Q: What is the target, and where is its binding site?

A: It is an Hpt domain-containing protein from unclassified Acaryochloridaceae, possibly just one domain of it. The site spans several helices and a loop, mixing aromatic and aliphatic side chains with acidic ones.

Q: The target sequence is: MSLGPIDHHQLQEYSQGDLVFEQELLALFIADTQQHLEQLQGAVTQQEWETAREVAHHIKGASGHVGAQVMSRIAAQLETQSQQQQPLDLLFQDLQTAYTAVILWVANQPQNIIPPG

The starting minibinder, 64 residues long, is: MTEEERKREKAAIAAMPKGARRVRAGESADEVIAEFFEQFPDASDDLKDTFERLIKYLAKKLAQ

Here is the predicted structure of the unmutated complex.
């Protein structure tokens, strides 16, 4: 069972225990990915295959950096399907769902304080 | 990626939080980025791009 949409051990390797930096990196990822998802939606709708491939490639890399491995895997599939001009609709819906899971996970992160039971 | 390249990449990753702290302390984003690239010339293009985007993002947020 997945512990969540973000591999926290990978994120901590970037943060080195600096929680402010961790939040900054995640905030950048969320804002950057929101913009790219809007671009990807347009490309999927208009069957702009090269644009879809390029945007999916970016999301794949950015997701990998923050440990969003489900997103990175789906983005890699979108990149491949775009190169082959195969249908993108279902994968794009899956990517949006995975992105929403990341947003919810980030919104629920404690600041290293675990409240009693 | 060779083991030496992996070690250098990890060192660059570990240095990214210090860069962010420097910008939060008021140092120039361009100087922080340039010094990072000079210190880690062998870091992957993806890592360098991520760092630059992060530092510029932080500088923009602090200017608001």
């Amino acid at each position: 069972m997945s512990l969540g949409p973000i591999d926290h051990h990978q994120l901590q390797e970037y943060s080195q225990g600096d929680l402010v930096f961790e939040q900054e990196l995640l905030a950048l990822f969320i804002a950057d990915t929101q913009q790219h998802l809007e671009q990807l939606q347009g490309a999927v709708t208009q069957q702009e295959w090269e644009t879809a491939r390029e945007v999916a490639h970016h999301i794949k890399g950015a997701s990998g950096h923050v440990g969003a491995q489900v997103m990175s895997r789906i983005a890699a599939q979108l990149e491949t399907q775009s190169q082959q001009q195969q249908p993108l609709d279902l994968l794009f819906q899956d990517l949006q769902t995975a992105y929403t899971a990341v947003i919810l996970w980030v919104a629920n992160q404690p600041q290293n304080i675990i409240p009693p039971g | 990626m060779t083991e030496e390249e992996r070690k250098r990449e990890k060192a660059a990753i570990a240095a990214m939080p210090k860069g962010a702290r420097r910008v939060r302390a008021g140092e120039s984003a361009d100087e922080v980025i340039a010094e990072f690239f000079e210190q880690f010339p062998d870091a992957s293009d993806d890592l360098k791009d991520t760092f630059e985007r992060l530092i510029k993002y932080l500088a923009k947020k602090l200017a608001q």

How do they meet?

A: Binder helix 1 lies against target Tyr14, Phe21 and the loop carrying Asp18, while helix 3 reaches target Glu24, Leu28, Asp32 and His65. The structures, and the verdicts on whether binding rises, falls or holds, are computed rather than measured. Each design is compared with the reference, the best so far.

Q: What happens with Ala20Met and Arg21Tyr in the binder?

A: The design ranks lower. In helix 1, Met20 extends alanine's contact with target Phe21 to Val20 and Glu24, but Tyr21 trades a salt bridge to target Asp18 for a hydrogen bond. Binder Arg24 also loses its bridge to Asp18. Lost charge pairing may be the cost, though neither edit is isolated.

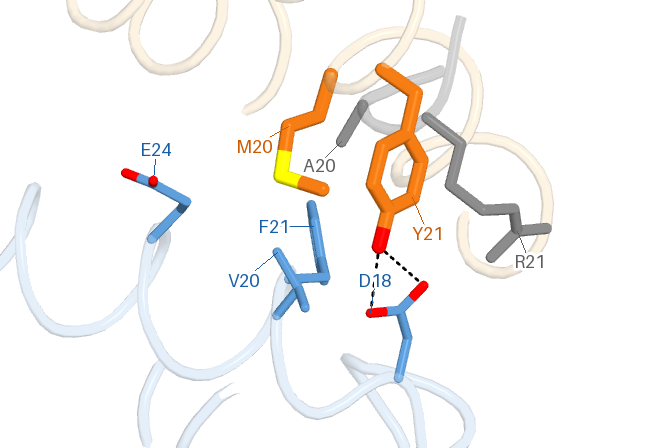
Ala20Met and Arg21Tyr, old side chains gray and new ones orange, with target Asp18, Val20, Phe21 and Glu24 in blue. Only one of the repeated predictions is pictured each time, with dashes for its possible hydrogen bonds; the text counts only contacts that most of the models share.

Q: And Leu54Met?

A: It is predicted to impair binding. This helix 3 position keeps target Phe21 and Leu28 but loses Glu24. Branched leucine may fill the space better than flexible methionine.

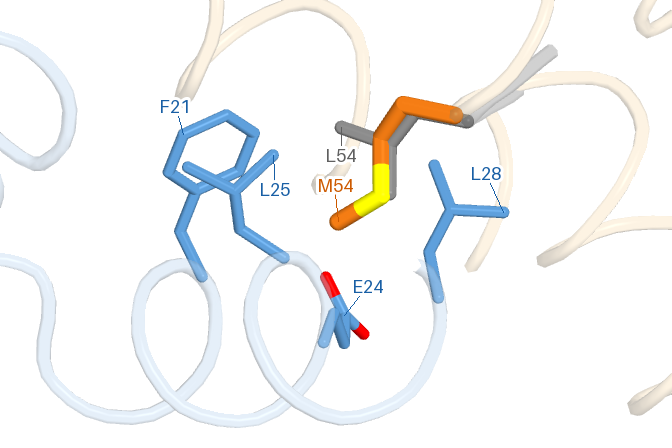
Leu54Met with target Phe21, Glu24, Leu25 and Leu28.

Q: How does Leu58Phe fare?

A: It ranks far lower. Leucine, further along helix 3, rests against target Glu24; with phenylalanine, the binder cannot be placed reliably. The ring may be too bulky.

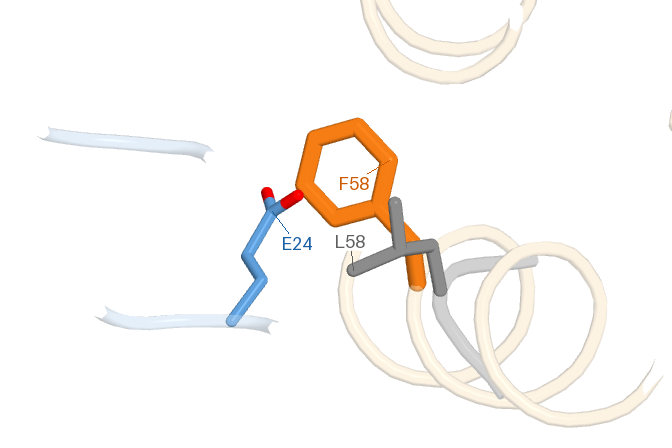
Leu58Phe beside target Glu24.

Q: What about Leu58Gln?

A: This design ranks lower. Glutamine only grazes target Glu24, suggesting that leucine's nonpolar contact with the glutamate's carbon chain is worth more than a polar group here.

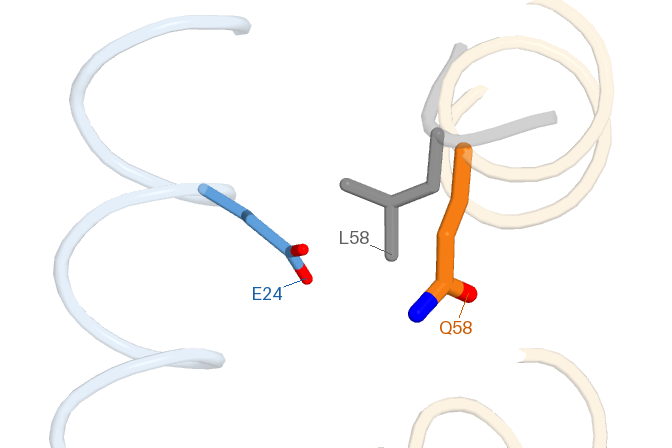
Leu58Gln beside target Glu24.

Q: What do Arg24Thr and Thr50Met do together?

A: They are predicted to improve binding, and this design becomes the reference. In helix 3, Met50 gives up threonine's hydrogen bond to target His65 but still touches that ring and adds Tyr14. In helix 1, Thr24 drops arginine's salt bridges to target Asp18 and Glu24, and binder Arg21 now pairs with Glu24. Added nonpolar contact may outweigh the losses, but the credit cannot be divided.

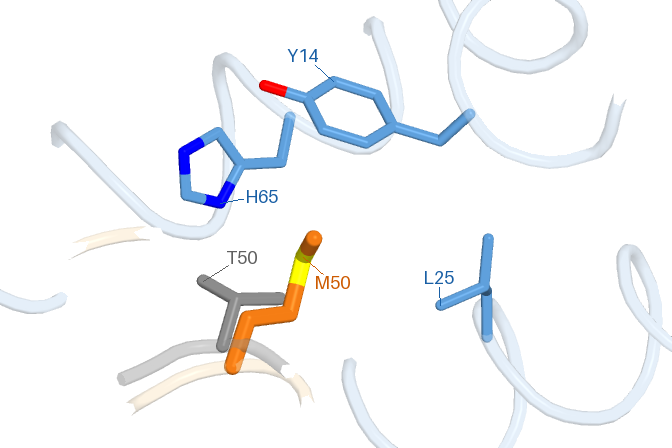
Thr50Met with target Tyr14, Leu25 and His65.

Q: From there, what about Arg21Met with Arg53Gln?

A: The pair ranks far lower. It removes the arginines that bridge to target Glu24 and Asp32, respectively, and the modelled arrangement becomes uncertain. Either lost charge could be responsible.

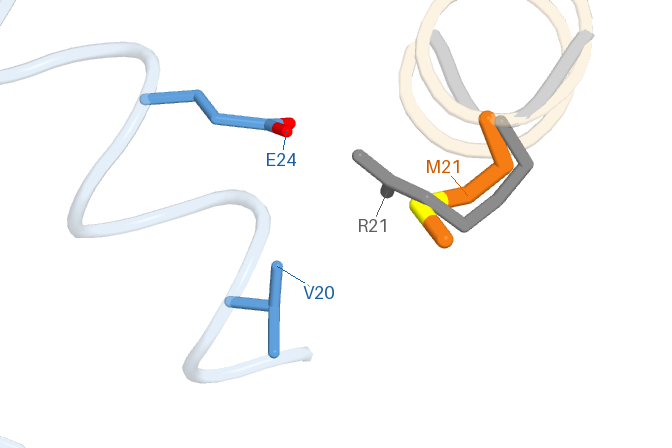
Arg21Met, laid onto the earlier design's pose, with target Val20 and Glu24.

Q: And Arg21Gln alone?

A: Predicted binding is greatly impaired, again without a dependable placement. Glutamine can hydrogen-bond but cannot replace the salt bridge to target Glu24, so the positive charge probably matters.

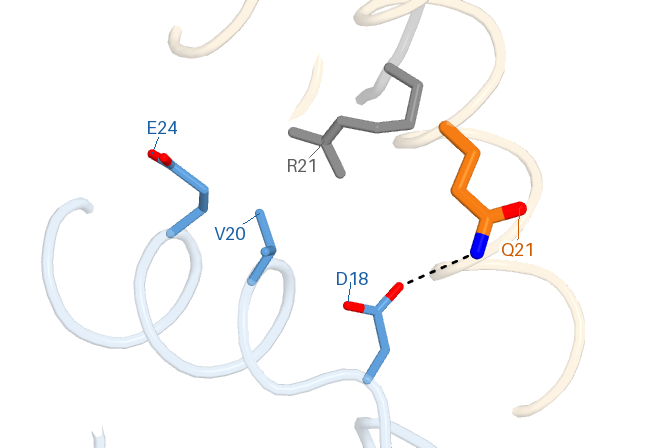
Arg21Gln with target Asp18, Val20 and Glu24.

Q: How do Ala34Lys and Met50Thr compare?

A: They rank far below the reference. Thr50 regains the hydrogen bond to target His65 but loses Tyr14. Position 34, in helix 2, has no lasting target contact either way. That points toward position 50, although an indirect effect of the lysine remains possible.

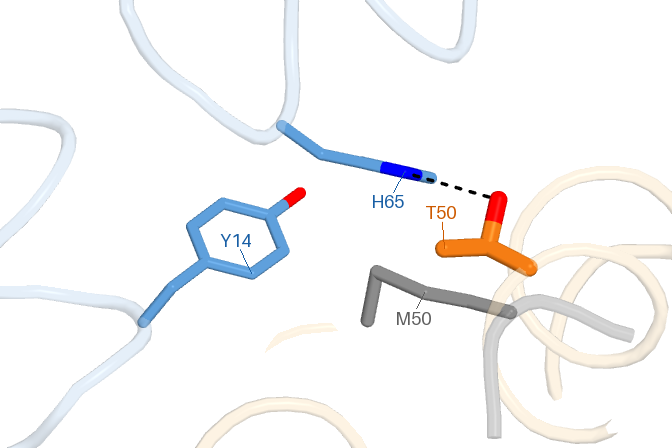
Met50Thr with target Tyr14 and His65.

Q: What about Leu47Ala with Met50Phe?

A: This design ranks much lower. In the reference, both helix 3 residues touch target Tyr14, and Met50 also meets His65. Shrinking one while enlarging the other leaves no trustworthy model of the complex, and this design cannot show which edit is responsible.

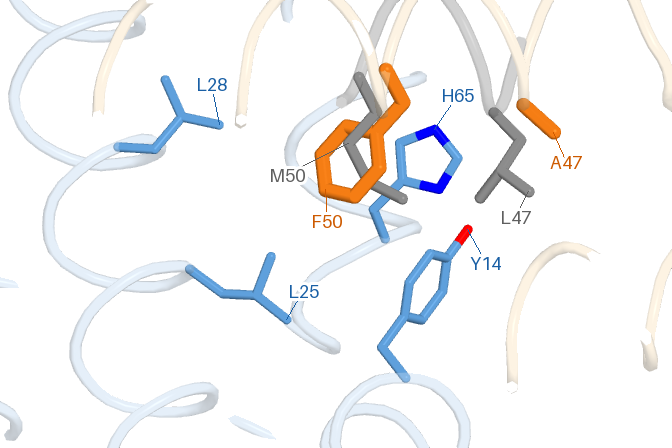
Leu47Ala and Met50Phe with target Tyr14, Leu25, Leu28 and His65.

Q: What does Leu58Tyr do?

A: It is predicted to impair binding severely. As with phenylalanine, the binder's placement becomes uncertain. A large ring seems a poor substitute for leucine against target Glu24, even with a hydroxyl.

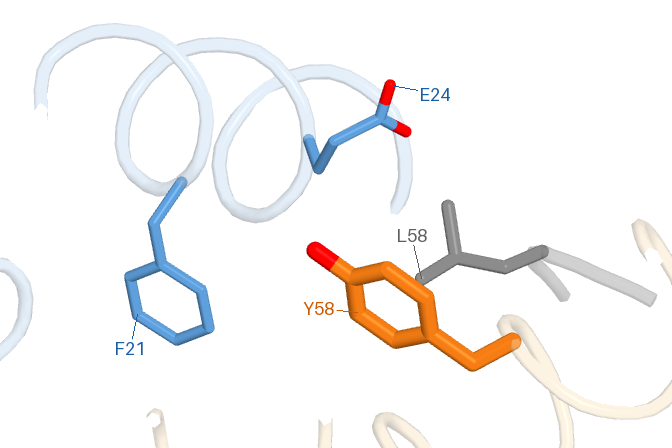
Leu58Tyr with target Phe21 and Glu24.

Q: And Arg21Leu with Lys60Ile?

A: Together they rank far lower, with no reliable docking. Lys60, in helix 3, has no persistent target contact, whereas Leu21 forfeits the salt bridge to target Glu24. Given the glutamine result, losing Arg21 is the likelier cause.

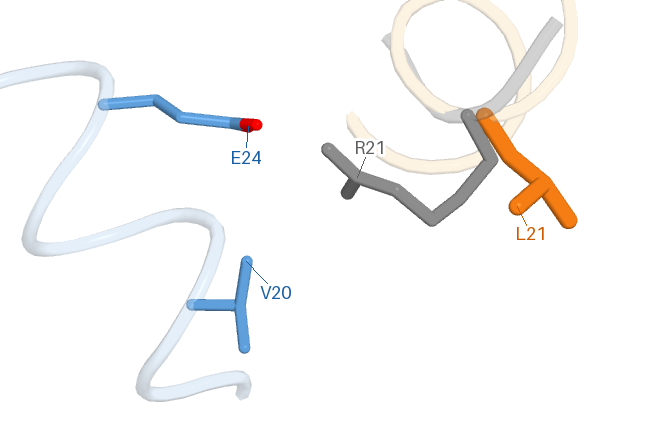
Arg21Leu, laid onto the earlier design's pose, with target Val20 and Glu24.

Q: What about Met50Phe alone?

A: It ranks higher and becomes the reference. Phenylalanine keeps target Tyr14 and His65 and adds Leu25 and Leu28, apparently filling a hydrophobic hollow more fully. Elsewhere, binder Pro17 regains target Ser15, while binder Leu54 loses Glu24. The result also implicates Leu47Ala in the earlier pair's drop.

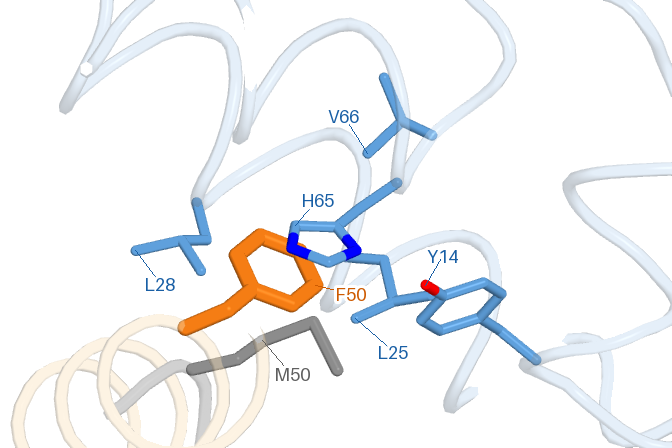
Met50Phe with target Tyr14, Leu25, Leu28, His65 and Val66.

Q: How does Leu58His fare?

A: It ranks far lower. Histidine hardly reaches target Glu24, and binder Arg53 loses contact with target His58. Every substitute tried here falls short, suggesting that leucine's shape and nonpolar character both count.

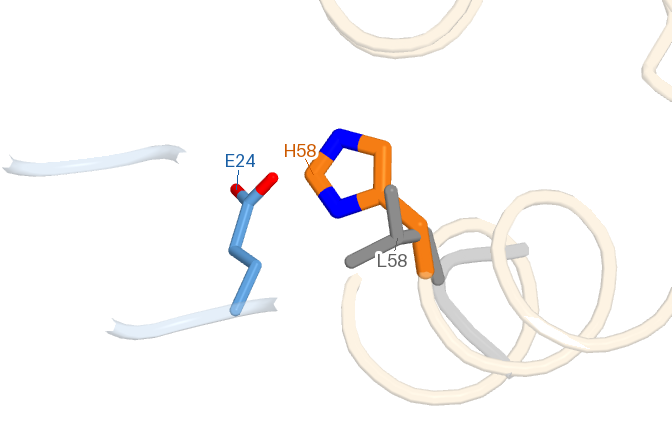
Leu58His beside target Glu24.

Q: And Pro17Ser?

A: The prediction is impaired binding. In helix 1, proline touches target Ser15 and Phe21, while serine keeps only Phe21. Proline's rigid, nonpolar ring may fit this surface better.

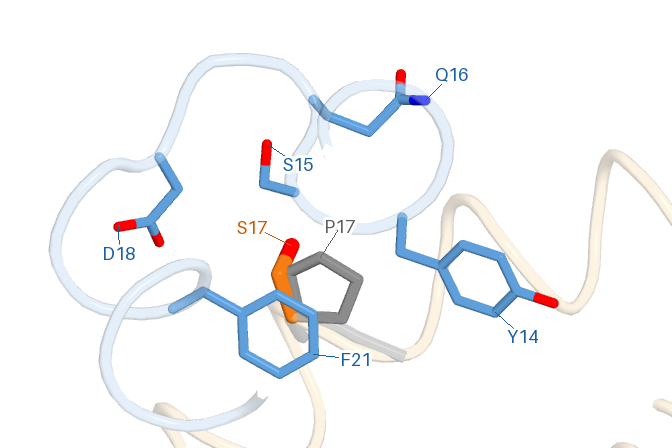
Pro17Ser with target Tyr14, Ser15, Gln16, Asp18 and Phe21.

Q: What happens with Leu47Arg?

A: The design ranks far lower, and its position on the target is uncertain. A long, charged side chain replaces the leucine against target Tyr14. Together with the alanine result, this suggests a need for hydrophobic bulk there.

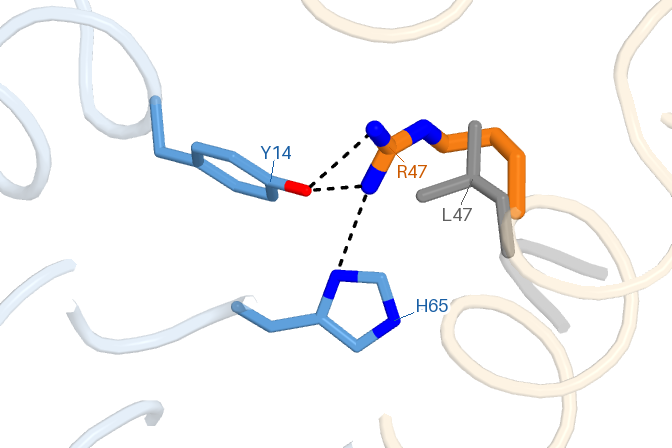
Leu47Arg with target Tyr14 and His65.

Q: What about Asp46Leu?

A: Binding is predicted to be greatly impaired. The aspartate in helix 3 hydrogen-bonds to target His65; leucine cannot, and touches target His57 instead. That contact apparently does not make up for the lost bond.

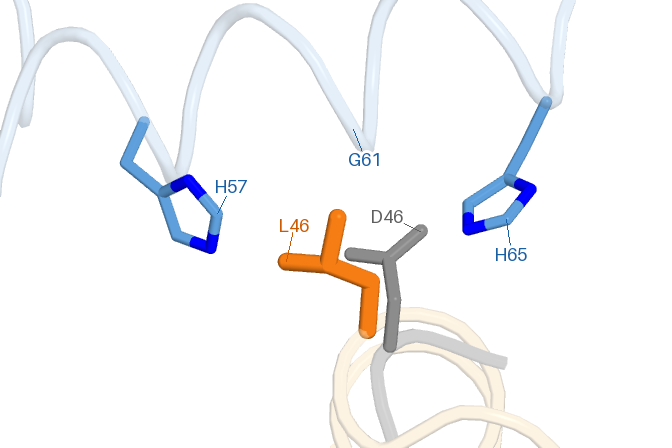
Asp46Leu with target His57, Gly61 and His65.

Q: Which design is best overall?

A: The one carrying Arg24Thr and Thr50Phe, the latter reached through methionine. It ranks far higher than the start, and its interface is predicted with confidence.

Its sequence is: MTEEERKREKAAIAAMPKGARRVTAGESADEVIAEFFEQFPDASDDLKDFFERLIKYLAKKLAQ

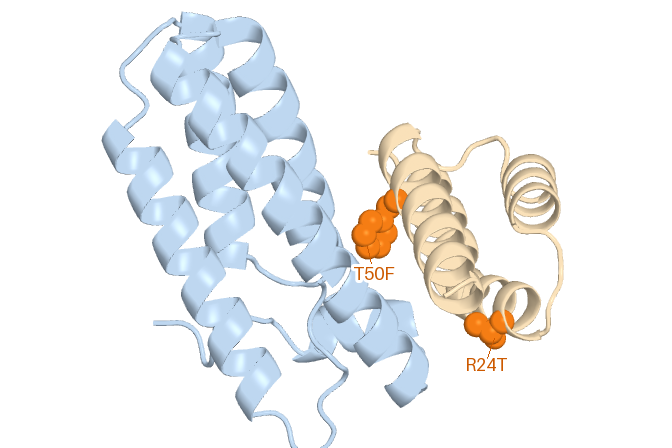
The final complex, target pale blue and binder pale orange, with the side chains changed by Arg24Thr and Thr50Phe as orange spheres.

Q: What does this target want from a binder?

A: The predictions favor a hydrophobic center. Binder Phe50 sits among target Tyr14, Leu25, Leu28 and His65, with leucines at binder positions 47, 54 and 58 against target Tyr14, Phe21 and Glu24, respectively. Binder Pro17 adds contact with target Ser15 and Phe21. Binder Ile13, Met16 and Tyr57 also touch the target but are untested.

Around that center, they favor specific polar partners: binder Arg21 for target Asp18 and Glu24, and binder Asp46 for target His65. Binder Arg53 pairs with target Asp32, though it is never edited alone.

They disfavor neutralizing Arg21, replacing Asp46 with leucine, shrinking or charging Leu47, serine at 17, methionine at 54, and rings or polar groups at 58. An aromatic ring is favored at position 50, where it finds several hydrophobic neighbors, provided Leu47 stays in place.